A minibinder against a bacterial DUF4878 domain-containing protein

The starting design is an 81-residue minibinder that lies against its target, a bacterial DUF4878 domain-containing protein, with two strands, a helix and a long C-terminal loop.

Target sequence: MKISRLKTKITLLSSLFLLLISCGHRNSPEGVAEEFLFRYFIELNQRGALELSTGLATDKLNKEIELTQNIRMLPNLDLAQHKPFLDYELVNRQNRGENSVTFFYDVTIESKNGEDYKRELILTTILLNDEWKVNNFDTFLK

Starting design: DDILDDYDPDDPDDDPIVSLSDSDTGASVHIMLPRGGSKAYRKAIRKAKERGLTEEEGIVELVTALLLKNPKIVYFIFKND

The two are predicted to dock like this:
């Protein structure tokens, strides 16, 4: 009897631990950064990325929407079907105090008929109102 | 005078990338045009200026014309500098 109760408690603790890990993407700087990049690079969904953003990132995304609004209004156009293959890989992170984390990514963009484009991406997250948000993002030539 | 009349797909060194950008925020969108599009691009800019339009408006018109003619040959890259 006692052994089966201990196994039950261990199983419940393991399940709770897995749920906490699973629910963390908006509650961690890593999680919000990865979700932002998926929406931004893979889905080409600036409006979806706005939901995860604050500060300069919001300003940049709003301007990207404005710059492309007339193209996005074309009937039957899905911008996600008009992107090159793109890959990004986290290569470093830096804590900038208790409320900010900066992430560094290598980005490779496959050109249509030529060489790959290589960029660095620097993405800054901040803790705002108990939620992690993307405050800024910048790309640079390597 | 059709913007696409000057498209030359046989130009081996012509792989133009054009951009829409905002210097205040650093936002930019890079648009990969089909190989041979450099003459069509220059024509689109010239015709936009003749109409009192910006270069960005000329780029939007060119990209729109390309997407309507053959939507599979235009790629978009969002980034900022």
């Amino acid at each position: 009897m006692k052994i089966s109760r201990l196994k039950t408690k261990i199983t419940l603790l393991s399940s709770l631990f897995l749920l906490l890990i699973s629910c963390g993407h908006r509650n961690s700087p890593e999680g919000v950064a990865e979700e932002f990049l998926f929406r931004y690079f893979i889905e080409l969904n600036q409006r979806g990325a706005l939901e995860l953003s604050t500060g300069l990132a919001t300003d940049k995304l709003n301007k990207e929407i404005e710059l492309t609004q007339n193209i996005r209004m074309l009937p039957n156009l899905d911008l996600a079907q008009h992107k090159p293959f793109l890959d990004y890989e986290l290569v470093n992170r830096q804590n900038r105090g208790e409320n900010s984390v900066t992430f560094f990514y290598d980005v490779t963009i496959e050109s249509k008929n030529g060489e790959d484009y290589k960029r660095e991406l620097i993405l800054t997250t901040i803790l705002l109102n108990d939620e992690w948000k993307v405050n800024n993002f910048d790309t640079f030539l390597k | 005078d059709d913007i696409l009349d000057d498209y030359d797909p046989d130009d081996p060194d012509d792989d133009p990338i054009v951009s829409l950008s905002d210097s205040d925020t650093g936002a930019s969108v890079h648009i990969m045009l089909p190989r041979g599009g450099s003459k069509a691009y220059r024509k689109a800019i010239r015709k936009a200026k003749e109409r009192g339009l910006t270069e960005e408006e000329g780029i939007v018109e060119l990209v729109t014309a390309l997407l309507l003619k053959n939507p599979k040959i235009v790629y978009f890259i969002f980034k900022n500098d």

The binder's strands rest on target helix residues K63, L67 and T68 and target strand residues S111 and Y117. Its second helix covers target I71, L74 and L77. Its C-terminal tail makes backbone hydrogen bonds to target H82, sets F76 and F78 against largely nonpolar surface, and reaches target T139. Below, residues are the binder's unless marked as the target's. All structures and binding effects come from computation, not measurement.

1. F76H and F78L replace two tail rings: F76 touches target I71, L79 and H82, and F78 a patch including target Y40, L44 and T68. The predicted outcome is a loss of binding. No reliable pose emerges; reduced hydrophobic contact is a plausible cause, but neither mutation can be singled out.

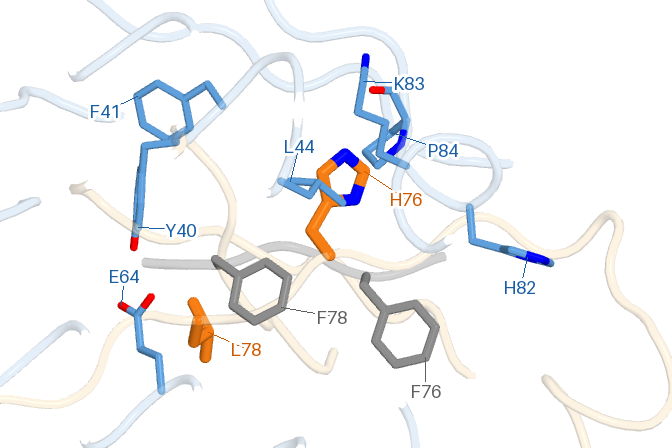
F76H and F78L overlaid on the parent pose near target Y40, L44 and H82, with old side chains gray, new ones orange and target residues blue. Dashes in these pictures mark polar contacts in a single prediction; the text goes by what most predictions agree on, which may be fewer bonds.

2. L67A shortens a helix residue lying on target L74 and L77, while F76Y adds a hydroxyl to the ring beside target L79. The computed consequence is weakened binding. The mutant cannot be placed with confidence, and either lost packing or a buried hydroxyl could be responsible.

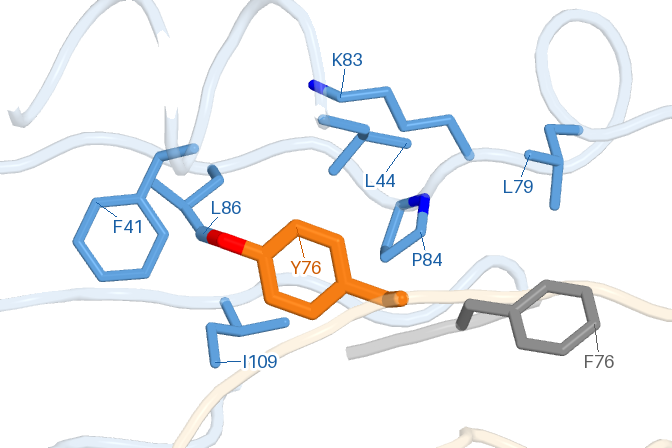
F76Y among target F41, L44, L79 and P84.

3. T25D, P34W and D81L alter loop residues that only graze the target, near its K60, K112 and T139 respectively. Predicted affinity falls sharply. The model finds no dependable pose, and such light contacts do not explain the loss.

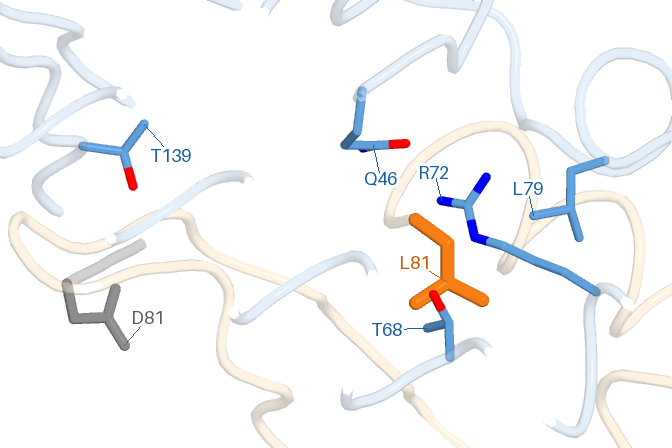
D81L overlaid on the parent pose near target Q46, R72 and T139.

4. K79R changes a tail lysine that touches target T139, lies near the like charge of target R119 and bonds through its backbone to target Y40. The modelled grip stays about as it was, and the parent sequence stands. Arginine preserves both charge and backbone bond, which may be why little changes.

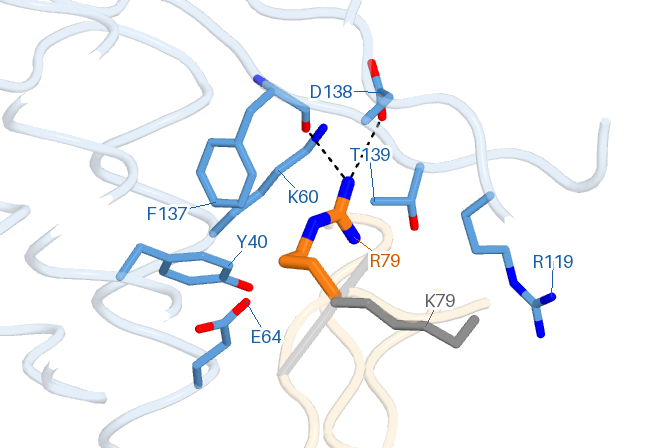
K79R beside target Y40, R119 and T139.

5. D15P and T64V are combined with K79R. Loop residue D15 has no lasting contact, and helix residue T64 touches target L74. With these mutations, predicted binding improves, and the mutant becomes the parent sequence. P15 meets target N113, V64 reaches target I71 as well as L74, and L68 joins in on target L74. Valine probably suits this nonpolar patch better than threonine, although its share is not isolated.

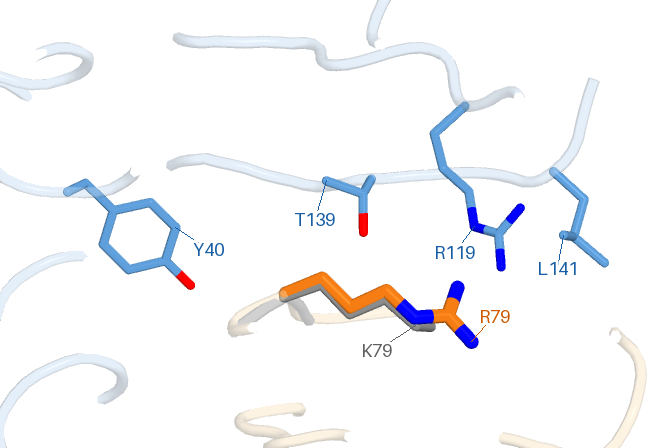
K79R with target Y40, R119, T139 and L141.

6. F76M puts a flexible chain in place of the ring on target I71, L79 and H82. In short, the prediction is much worse. The pose shifts, M76 moves to target P84 and I109, and positions 74 and 76 lose their backbone bonds to target H82. In this parent, the ring appears to hold the tail in register.

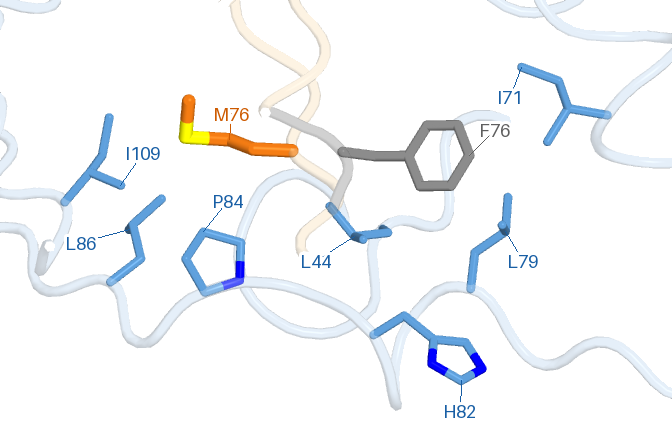
F76M amid target I71, H82, P84 and I109.

7. I17Y enlarges a strand residue on target Y117, and Y75A removes a tail ring lying against target H82, K83 and K112. The outcome is a large predicted loss of binding. No trustworthy pose results; crowding at 17 or lost packing at 75 could contribute.

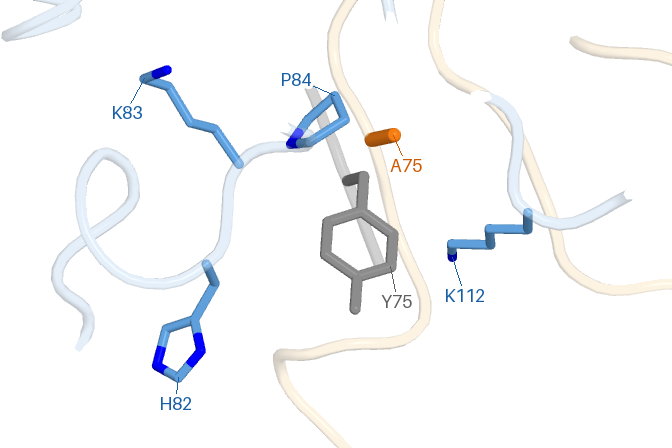
Y75A beside target H82, K83, P84 and K112.

8. I77P replaces a tail isoleucine that rests on target P84 and I109. The modelled consequence is greatly weakened binding, with no well-defined pose. Proline removes a branched side chain and restricts the backbone, which this tail sequence apparently cannot accommodate.

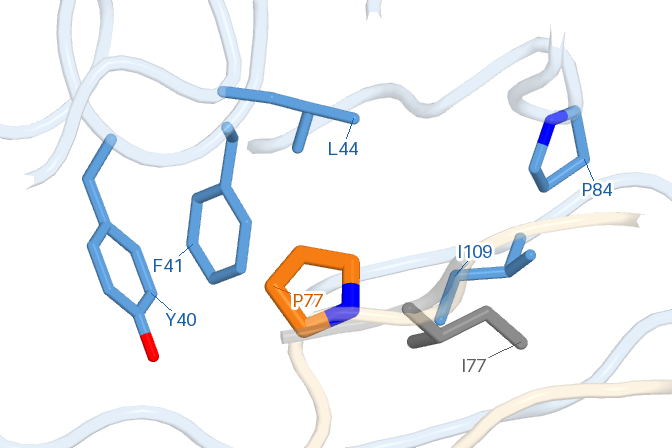
I77P near target L44, P84 and I109.

9. D14Q neutralizes a loop residue that brushes target N113. Computed affinity goes down. Q14 gains a hydrogen bond to target Y117, but F78 loses contact with target T68, suggesting that a peripheral bond need not repay disturbed packing elsewhere.

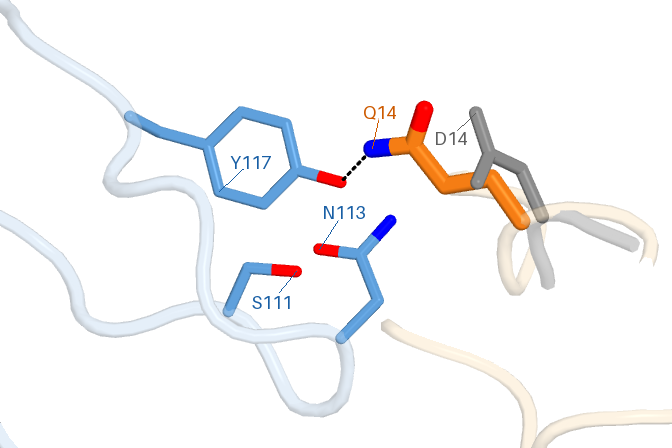
D14Q with target S111, N113 and Y117.

10. V60I, Y75H and F78T alter a helix residue skimming target I71, the ring on target H82, K83 and K112, and the ring in the patch around target L44 and T68. The predicted grip is greatly loosened. I60 makes little contact, and H75 bonds to the backbone of target H82. T78 hydrogen-bonds to target Y40 but abandons the rest of its patch, a likely part of the cost.

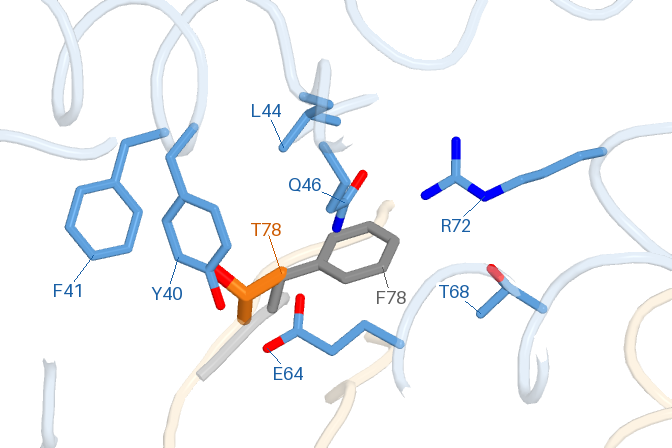
F78T among target Y40, L44, Q46 and T68.

11. I73N changes a tail residue with no persistent contact, and I77P again replaces the isoleucine on target P84 and I109. With this pair, predicted binding improves, and both enter the parent sequence. The pose shifts: the P77 backbone bonds to target Q46, F78 lies on target T68, I71 and R72, and D81 forms salt bridges with target R47 and R72. Since proline alone fares badly in the same parent, N73 makes the difference, perhaps by letting the tail take another path, for it has no stable target contact itself.

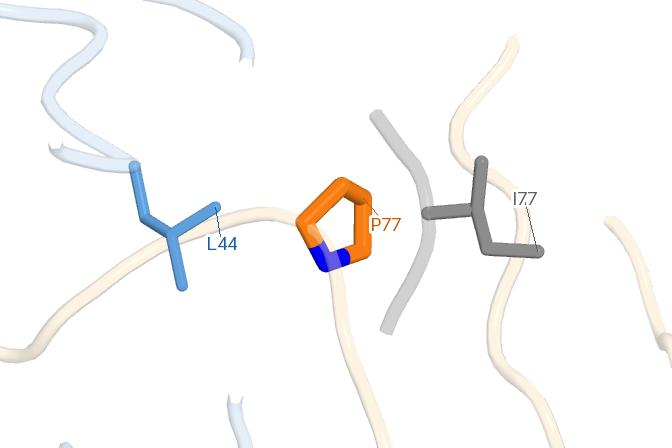
I77P near target L44, with the parent binder overlaid on the mutant pose.

12. D22R reverses a strand charge against target K63, and F78L shrinks the side chain on target T68, I71 and R72. Put briefly, the prediction is far worse. The pose is uncertain, but repulsion from the target lysine and reduced packing are both plausible.

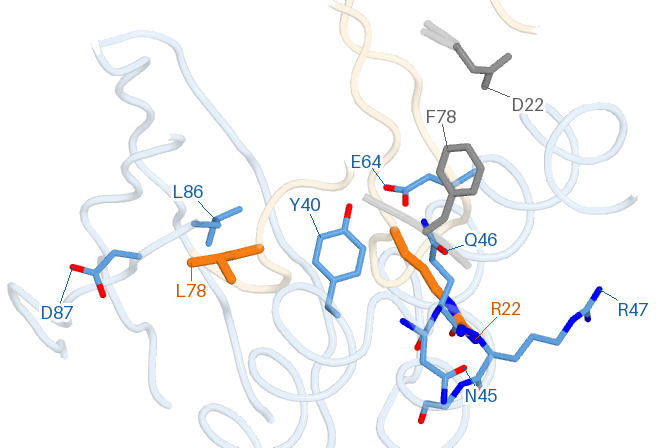
F78L and D22R overlaid on the parent pose, with target Y40, Q46, R47 and E64.

13. S21D adds charge to a strand position just reaching target L67, while D81N removes the charge paired with target R47 and R72. The computed outcome is a large loss of binding. No convincing pose is found; forfeited salt bridges or a carboxylate beside leucine may be the reason.

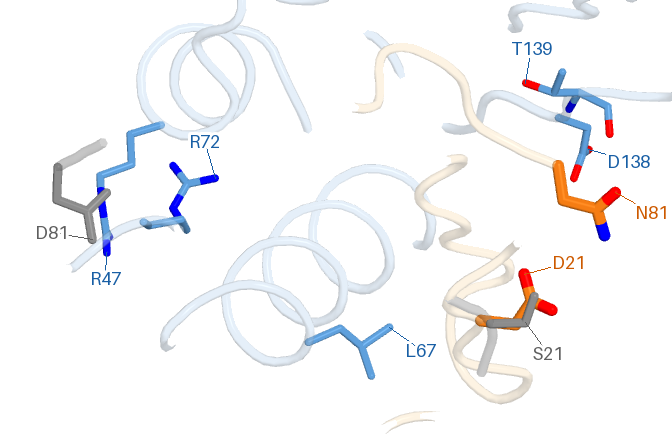
D81N and S21D overlaid on the parent pose near target R47, L67 and R72.

14. A27S adds a hydroxyl to a strand residue against target K60 and K63, and D81E lengthens the acid between target R47 and R72. The expected consequence is much weaker binding, again without a settled pose. Charge is conserved, so fit at one or both sites probably matters.

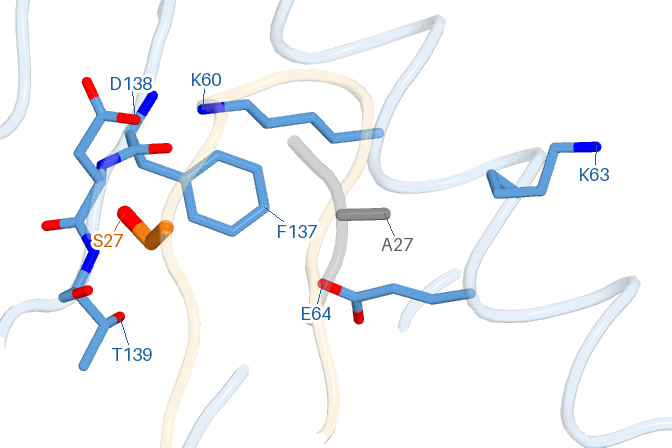
A27S overlaid on the parent pose near target K60, K63 and E64.

15. R79K restores lysine where arginine now touches target L44, N45 and L79. Predicted affinity drops. K79 still touches target L44 but loses the backbone bond to it, along with the other two packing contacts. Arginine, neutral in mutant 4, seems to matter once the tail has moved.

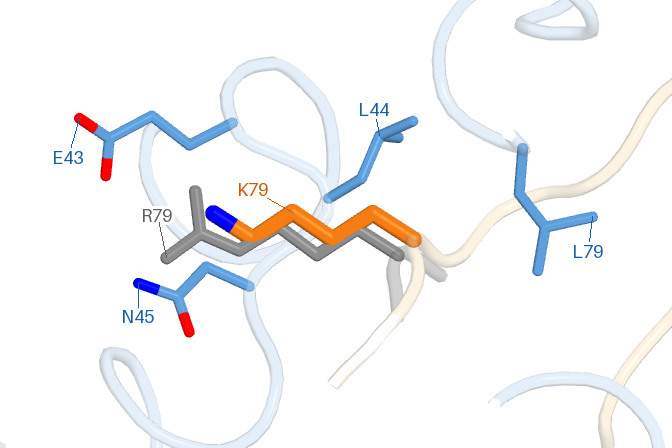
R79K beside target E43, L44, N45 and L79.

16. F76M returns, with the ring now lying on target L77 and H82. The modelled grip is tightened, and the mutation joins the parent sequence. M76 keeps the backbone bond to target H82, both M76 and F78 meet target L79, and N80 bonds to the backbones of target R72 and L77. Unlike in mutant 6, the rearranged tail seems to hold its register without the ring, freeing methionine to adapt.

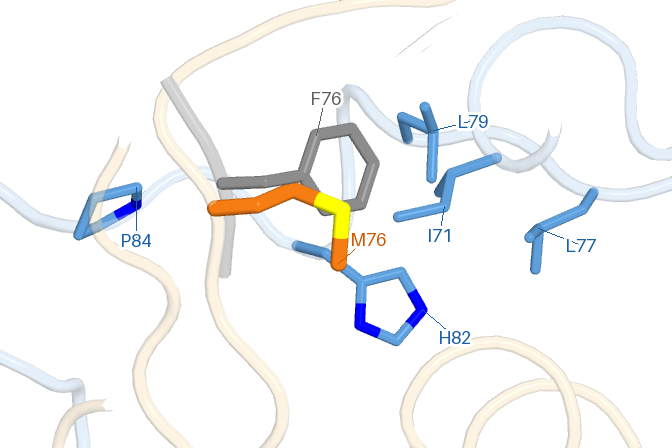
F76M among target I71, L77, L79 and H82.

17. R35T replaces a loop arginine paired with target E115, and V74Y enlarges a tail residue whose backbone bonds to target H82. With these, predicted binding weakens greatly. Both interactions vanish, and L67 leaves target L77 and H82. Either mutation could account for the decline.

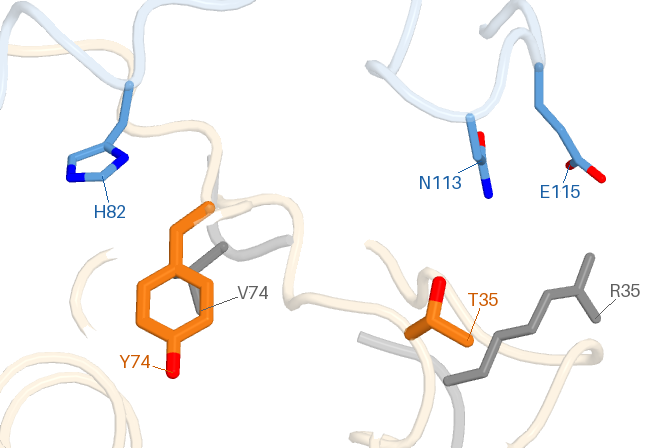
V74Y and R35T with target H82, N113 and E115.

18. P16I, L67A and Y75N change a loop proline on target Y117, the helix leucine on target L74, L77 and H82, and the tail ring on target H82, P84, S111 and K112. The computed verdict is far worse. I16 loses steady contact, A67 scarcely reaches target L77, and N75 keeps only target P84. The R35 salt bridge also goes, so the loss is probably cumulative.

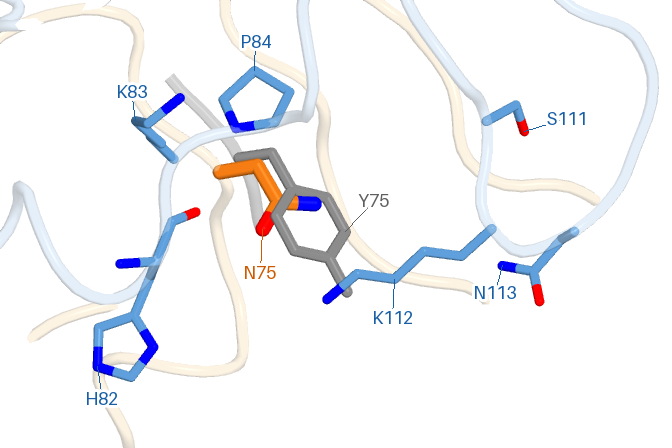
Y75N near target H82, P84, S111 and K112.

The best design is mutant 16, which carries D15P, T64V, I73N, F76M, I77P and K79R. It is predicted to bind far better than the starting design, and its interface is modelled with confidence.

Final design: DDILDDYDPDDPDDPPIVSLSDSDTGASVHIMLPRGGSKAYRKAIRKAKERGLTEEEGIVELVVALLLKNPKNVYMPFRND

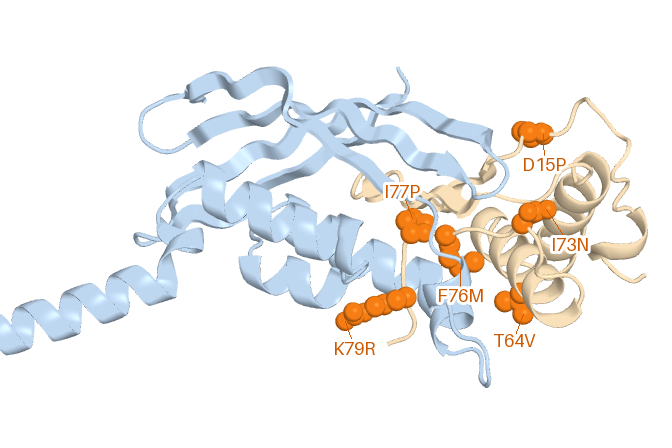
The final complex, with the target pale blue, the binder pale orange and side chains that differ from the start as orange spheres.

The predictions favor a nonpolar helix face, V60, V63, V64 and L67, over target I71, L74 and L77, together with a tail whose backbone bonds to target H82 at positions 74 and 76. They favor large aromatic rings at 75 and 78 and complementary charges, R35 for target E115 and D81 for target R47 and R72, although this evidence comes from combined mutations. They disfavor trimming those rings or L67, removing those charges, and adding bulk at 74, with the same caution. Other predicted preferences depend on context: P77 helps when paired with N73, and M76 and R79 show an advantage of their own only in the rearranged tail.